Designing a minibinder against a DUF669 domain-containing protein

The site on this DUF669 domain-containing protein poses a problem of mixed chemistry. Lysines lie alongside acidic residues, polar loops expose side chains and backbone that need hydrogen-bonding partners, and a neighbouring helix offers a small hydrophobic patch. A binder has to satisfy all of these from one folded scaffold.

Target sequence: MSFFKMDEVEEVKGFSLIEVGNYEAVVLNAVEGLTQNNKAKLTVDFEIRSDVPQDHQGQKVQYTTFTFEHPIARGIAKSFFLACGMPENYSPQSPAQMAKDVFNKHLNVYITHDKKDDGRVFPKVSSYSASKVNPPMQTSAPVTVGDDDLPF

Starting binder, 94 residues: SSVKYSKEEIEALRRFIKAGEAYLDGKGDQEDVLEAFEDAYDSLKGNKEAQASFSESGEDFLKEAYGRDSTRRRLRRALRKYIRILREFIAASQ

Computed backbone of the complex, before any changes:
């Protein structure tokens, strides 16, 4: 009897820092929330699509937050919704509706780096645009959003 | 602009300044500063001149915070400048 049979185990590859650049991404998760002033916010996680030939497939950019009070913050959120394919006149009735509408949408994201004072470096999304790949086919590849190992 | 801020509006400016200083001291994230900015902006909504002055004086900071090509150095410089301006608004209102 063997304690550990590596040929029965899927390798978990070490994550390299996502390099600066544009990627085809999917909205993996979107959650409504509130600021300390009880104003709406939307927190979104992105995954670099594995069905598009590109580096860093399957890697995630988590905890991208949108807020809606200042005109610039609203404009950034608008850019995100347009990138997800929402029409110019998009008018969701609630933050929950926003979360539902963007879930699983495909877009193009420009990723840069957020360097912390202690030297740690994290990816962040710095701008949004429409996906440059034809509208996604309905899950034609097996997508193991098996999900179950997502860290939240 | 010679906008006067009320006591409550000054407290909103101070909450933002505190978040900004924490970031500059390595004790907070950029997202914390942006959320604090949004809340201060909201708290000033009862005084449109104060709200506009707050927003307009922060334009360089917002450009770096939301900018596609921003750098950590430029963001910190813009934030220090913004905090200095806001302290002047507080001093002028007391």
């Amino acid at each position: 009897m063997s304690f550990f049979k590596m040929d029965e185990v899927e390798e978990v590859k070490g994550f390299s820092l996502i390099e600066v650049g544009n990627y085809e991404a999917v909205v993996l998760n979107a959650v409504e929330g509130l600021t300390q002033n009880n104003k709406a916010k939307l927190t979104v996680d992105f995954e670099i699509r594995s069905d598009v030939p590109q580096d860093h497939q399957g890697q995630k950019v988590q905890y991208t937050t949108f807020t809606f009070e200042h005109p610039i913050a609203r404009g950034i959120a608008k850019s995100f919704f347009l990138a997800c394919g929402m029409p110019e006149n998009y008018s969701p009735q609630s933050p929950a509706q926003m979360a539902k509408d963007v879930f699983n949408k495909h877009l193009n994201v420009y990723i840069t780096h957020d360097k912390k004072d202690d030297g740690r470096v994290f990816p962040k999304v710095s701008s949004y645009s429409a996906s440059k790949v034809n509208p996604p086919m309905q899950t034609s590849a097996p997508v193991t959003v098996g999900d179950d190992d997502l860290p939240f | 602009s010679s906008v006067k801020y009320s006591k409550e509006e000054i407290e909103a400016l101070r909450r933002f300044i505190k978040a900004g200083e924490a970031y500059l001291d390595g004790k907070g994230d950029q997202e914390d500063v942006l959320e604090a900015f949004e809340d201060a902006y909201d708290s000033l909504k009862g005084n449109k001149e104060a709200q506009a002055s707050f927003s307009e004086s922060g334009e360089d900071f917002l450009k770096e915070a939301y900018g596609r090509d921003s750098t950590r150095r430029r963001l910190r410089r813009a934030l220090r400048k913004y905090i200095r301006i806001l302290r002047e608004f507080i001093a002028a209102s007391q």

A script chooses the mutations, and each design is made from and compared with the template, meaning the best design so far. All structures and outcomes here are computed predictions, with no experimental test behind them.

1. G67→F scores far below the template. The binder's G67, in the loop after helix 3, only grazes target S126, whereas phenylalanine reaches the hydrophobic target residues I72 and I76. That looks attractive, but binder E38 loses its contact with target T67 and its hydrogen bonds to the backbone of target F68 and H70. The ring may shift the docking, or the loop may need glycine's flexibility.

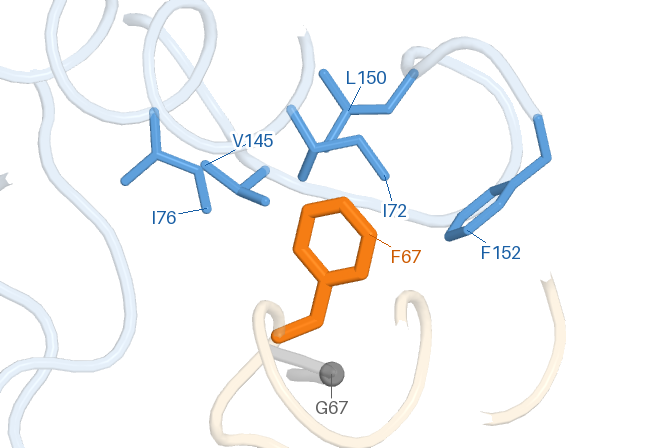
G67→F with target residues including I72 and I76; in the close-ups the old side chain is gray, the new one orange and the target's residues blue. Only one of the repeated predictions is pictured each time, with dashes for its possible hydrogen bonds; only those that persist from model to model count as bonds in the text.

2. D69→Y ranks about level with the template. The aspartate, in the same binder loop, hardly reaches target Y110, while the tyrosine rests against it. The added aromatic contact brings no predicted benefit, so D69 stays.

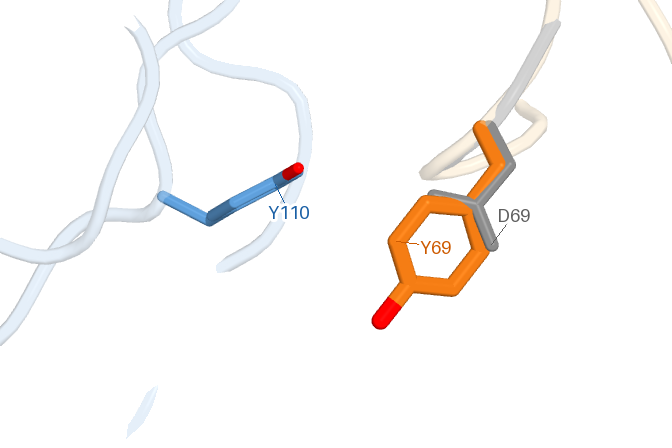
D69→Y beside target Y110.

3. D42→K makes computed binding go down sharply, and the complex can no longer be modelled reliably. On binder helix 2, D42 hydrogen-bonds to target N37 and forms a salt bridge with target K39, though it also lies near the acidic target E69. Lysine could in principle suit E69, but it puts a positive charge against K39, which appears to be the more important neighbour.

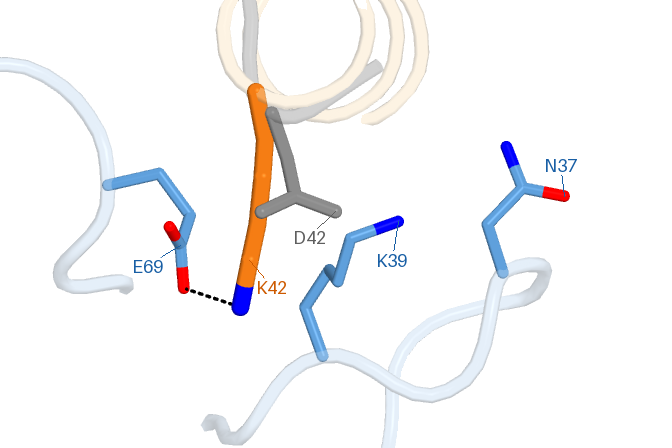
D42→K with target N37, K39 and E69.

4. With Q30→L, predicted affinity increases. Both side chains, early in binder helix 2, merely brush target K124, so the contacts do not explain the gain. Leucine may stabilize the helix that carries much of the interface. This design becomes the template.

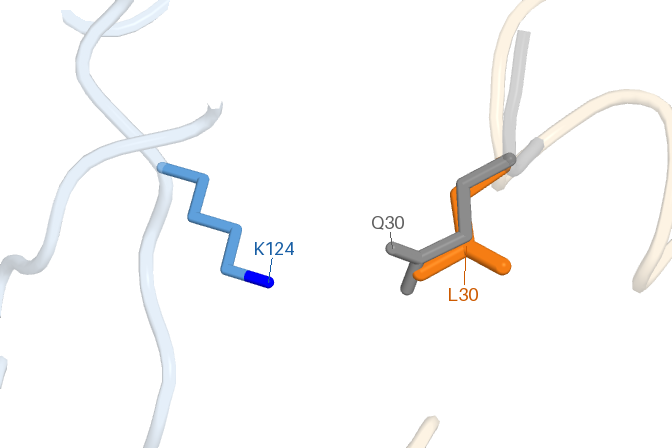
Q30→L near target K124.

5. E38→S is predicted to be harmless, though no improvement. In the middle of binder helix 2, E38 hydrogen-bonds to the side chain of target T67 and to the backbone of target F68, E69 and H70. Serine keeps only a contact with T67. Elsewhere, binder E35 settles against target K41, and the backbone of binder G26 loses its hydrogen bond to target D117. The glutamate's network is surprisingly dispensable, perhaps because desolvating a carboxylate costs about what the bonds repay. The template keeps E38.

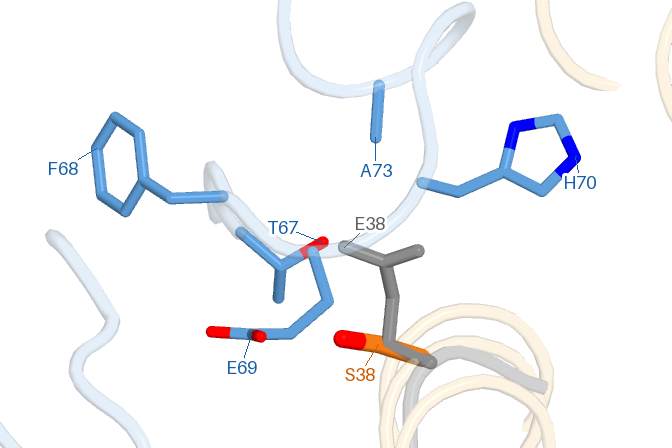
E38→S with target T67, F68, E69, H70 and A73.

6. G58→I ranks far worse than the template. Neither residue makes a lasting contact with the target from this position in binder helix 3, and the only interface loss is the hydrogen bond from binder G26 to target D117. The previous design loses that bond without penalty, so a likelier cause is that a bulky, branched side chain crowds the binder's own helices.

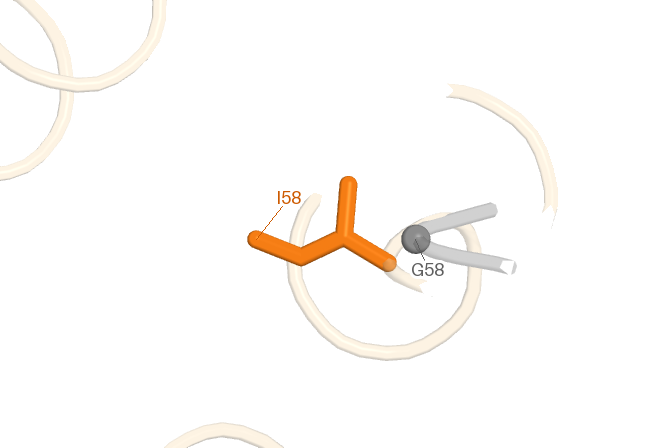
G58→I, with no target residue close enough to be drawn.

7. F37→H scores above the template. Either ring on binder helix 2 lies against target H70, and the one change elsewhere is that binder R72 loses contact with target K115. No new interaction accounts for the gain, although a smaller, more polar ring may suit the histidine it faces. H37 is carried forward with L30.

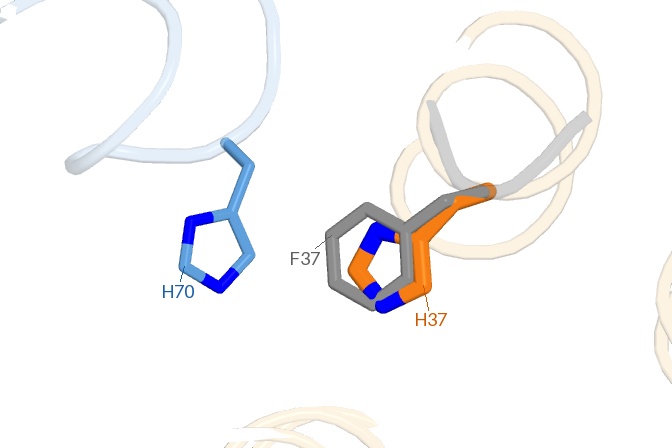
F37→H beside target H70.

8. E31→Q + E38→S + N47→Q is predicted to be harmful. Binder Q31 gains a hydrogen bond to the backbone of target T65, S38 holds target T67 but gives up the glutamate's backbone bonds, and loop position 47 stays clear of the target. Some contacts form elsewhere, but the hydrogen bonds from binder G26 to target D117 and from binder D42 to target N37 disappear. E38→S alone is neutral on an earlier template, and the loss here cannot be assigned to any one mutation.

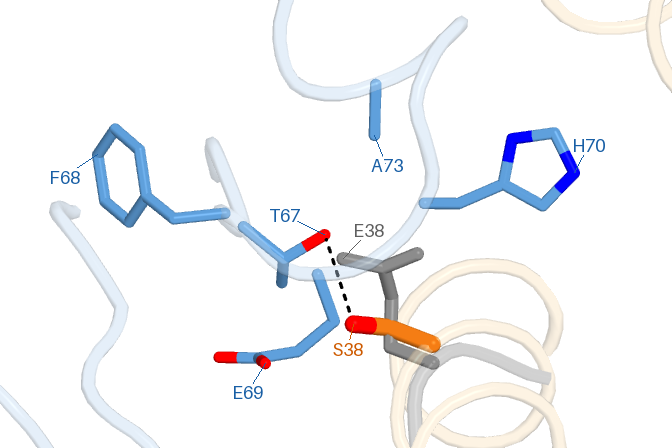
E38→S, one of this design's mutations, with target T67, F68, E69, H70 and A73.

9. With E35→S, predicted affinity decreases. The glutamate on binder helix 2 lies against target T35 and forms a salt bridge with target K41. Serine is uncharged and too short to engage either properly, and binder D42 also loses its hydrogen bond to target N37. The position seems to need an acid with enough reach for the lysine.

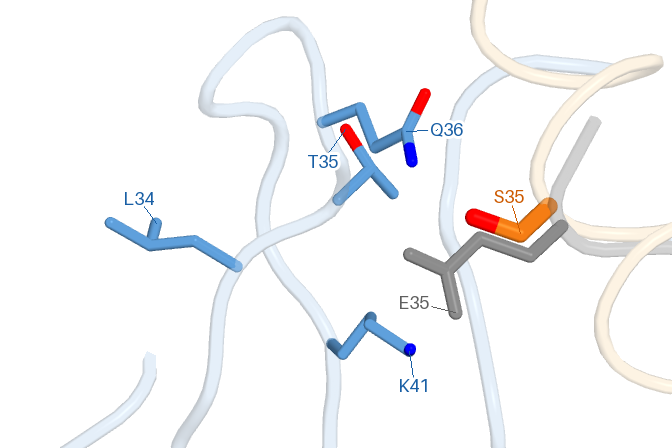
E35→S with target L34, T35, Q36 and K41.

10. K45→I + L62→I + R68→Y scores far below the template, with no dependable placement of the binder. Removing K45 from helix 2 should relieve a like-charge approach to target K39. However, L62 on helix 3 normally nestles against target H70 and I72, while the loop residue R68 rests on target Y110 and hydrogen-bonds to target S127. Disturbing either could be costly, but the effects cannot be separated.

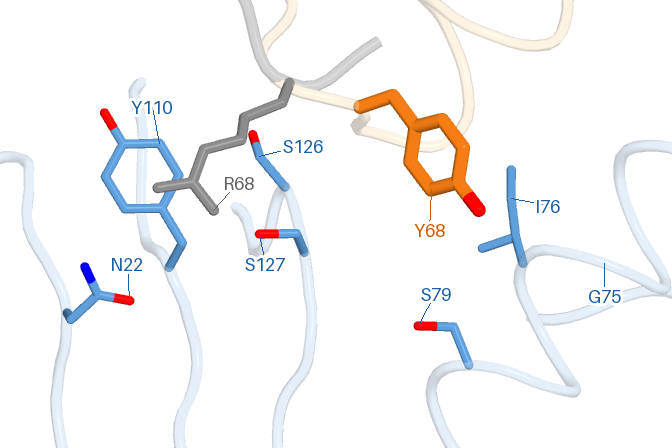
R68→Y, one of this design's mutations, with target residues including Y110, S126 and S127.

11. For E9→D + G28→A + E31→Q, computed binding goes up. Binder positions 9, in helix 1, and 28, in a loop, make no steady target contact before or after, while Q31 on helix 2 now leans on target T65. Binder E35 and D42 gain contacts with target K41 and E69, respectively, although binder D39 and D42 give up some hydrogen bonds to the target's Q36–N37 loop. The neutral amide may sit better against threonine, and alanine may stiffen the binder's loop. Still, E31→Q also appears in design 8, which ranks worse, so the credit belongs to the set. All three mutations enter the template.

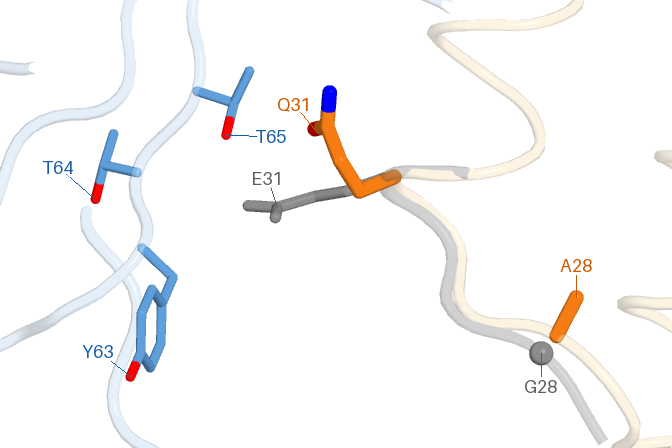
E31→Q and G28→A with target Y63, T64 and T65.

12. D29→E leaves predicted affinity essentially unchanged. Either acid in this binder loop forms a salt bridge with target K116, and the loss of binder S43's hydrogen bond to target N37 carries no evident net cost. The flexible lysine presumably accommodates both lengths. D29 is retained.

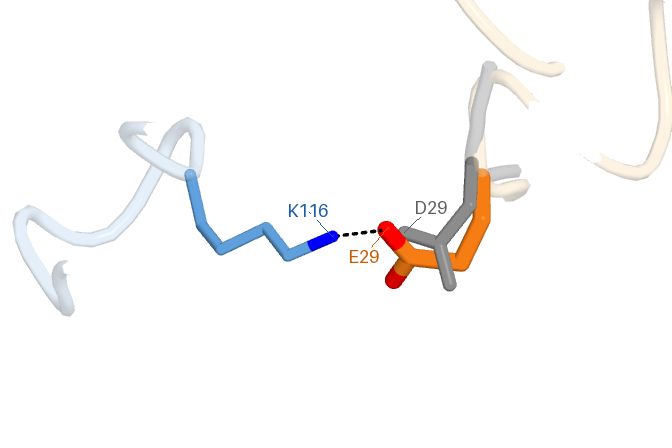
D29→E beside target K116.

13. S55→D ranks worse than the template. Serine on binder helix 3 hydrogen-bonds to target H70, and aspartate keeps that bond while pressing closer. Binder E38 also gains contact with H70, and binder D39 recovers a bond to the backbone of target Q36. These additions do not explain the decline, which may reflect the price of partly burying another charge.

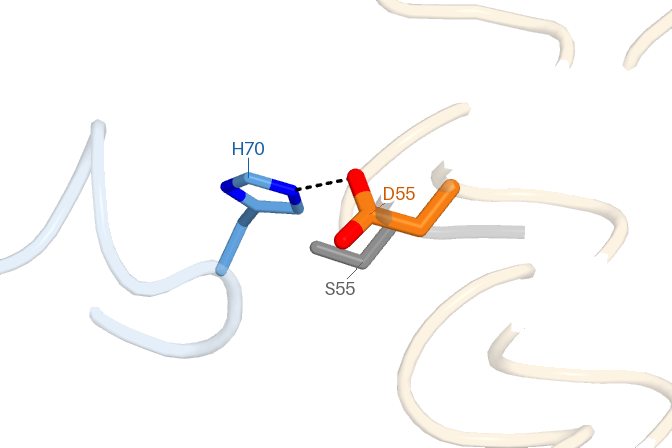
S55→D beside target H70.

14. E38→K is predicted to be very harmful, and no convincing complex emerges. The binder's glutamate accepts hydrogen bonds from the target's F68–H70 backbone, just ahead of a helix. Lysine cannot accept such bonds and would bring a positive charge near target K39. Since serine is tolerated, the trouble probably lies more in what lysine introduces than in what it removes.

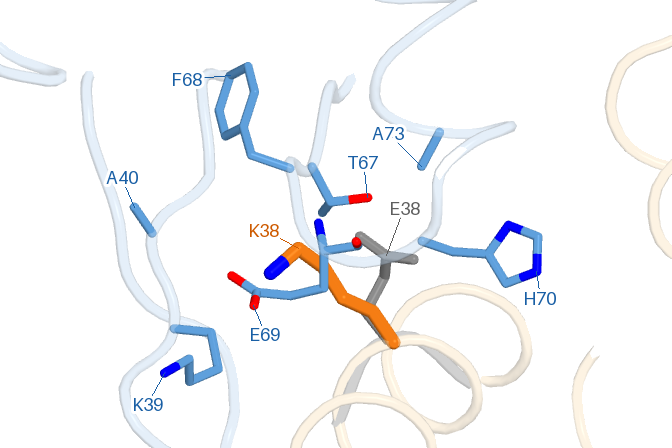
E38→K laid onto the template's pose, with target residues including K39, T67, F68, E69 and H70.

15. With E38→F + Y41→L + K45→A, predicted affinity decreases steeply and the docking becomes uncertain. Along binder helix 2, phenylalanine puts a large nonpolar ring where glutamate meets polar target backbone, and leucine replaces the tyrosine that covers target E69, H70 and P71. Alanine removes the like charge near target K39. The first two are plausible culprits, but this design isolates neither.

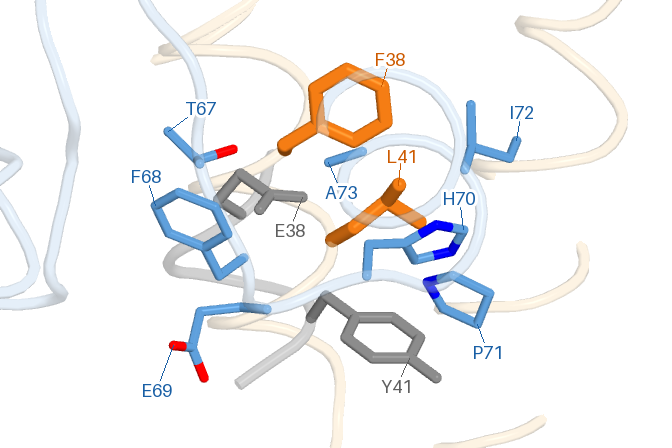
E38→F and Y41→L with the target stretch from T67 to A73.

16. E38→R scores far below the template, again without a trustworthy bound arrangement. Like lysine, arginine offers hydrogen-bond donors where the binder's glutamate supplies acceptors to target T67 and the adjoining backbone. Together the two results suggest that this niche rejects long, positively charged side chains.

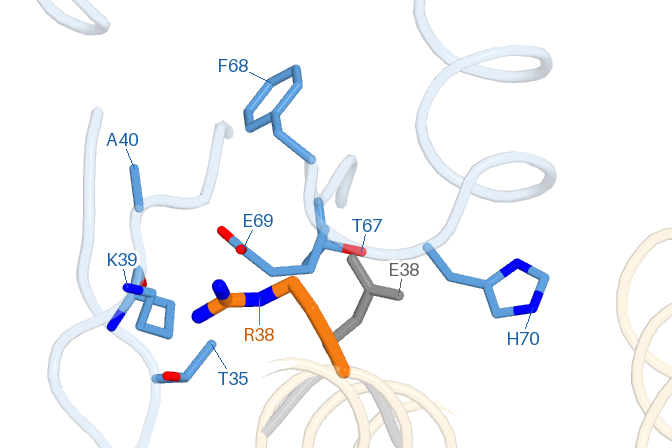
E38→R laid onto the template's pose, with target residues including K39, T67, F68, E69 and H70.

17. Y41→A sends computed binding far down, leaving the binder with no well-defined position on the target. The tyrosine on binder helix 2 spreads across target E69, H70 and P71, a surface that a methyl group cannot cover. This single mutation points to Y41 as an anchor, and suggests that its replacement may contribute to the result of design 15.

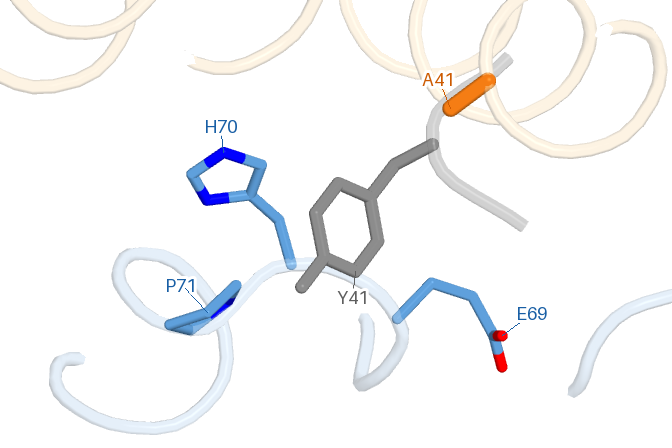
Y41→A with target E69, H70 and P71.

The best design overall is design 11, which carries E9→D + G28→A + Q30→L + E31→Q + F37→H. It ranks far better than the starting binder, and its interface is predicted with confidence.

Final sequence: SSVKYSKEDIEALRRFIKAGEAYLDGKADLQDVLEAHEDAYDSLKGNKEAQASFSESGEDFLKEAYGRDSTRRRLRRALRKYIRILREFIAASQ

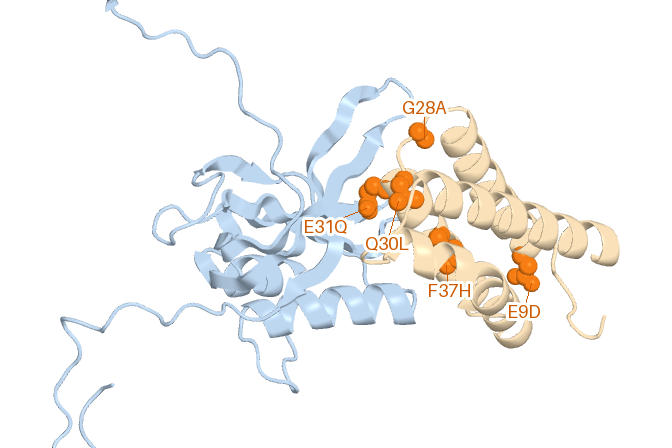
The final complex, with the target pale blue, the binder pale orange and the side chains that differ from the start as orange spheres.

The predictions favor a binder whose helix 2 carries the interface, with a large aromatic residue at 41 over target E69–P71 and acids at 35 and 42 facing target K41 and K39. Binder position 38 suits glutamate, which caps the target backbone, and can tolerate serine. Beside target H70, the models prefer histidine at binder position 37 and serine at 55. They also favor leucine at 30 and, as a set, D9, A28 and Q31.

Around this core, either acid at binder position 29 pairs with target K116. Binder L62 and Y66 cover the hydrophobic patch around target I72, R68 meets target Y110 and S127, and R72 pairs with target D117, though none of these four is tested alone. The changes to avoid in the binder are positive charge at 38 or 42, truncation at 35 or 41, aspartate at 55, and bulky replacements for the glycines at 58 and 67. Extra contacts alone are a poor guide to predicted affinity on this surface.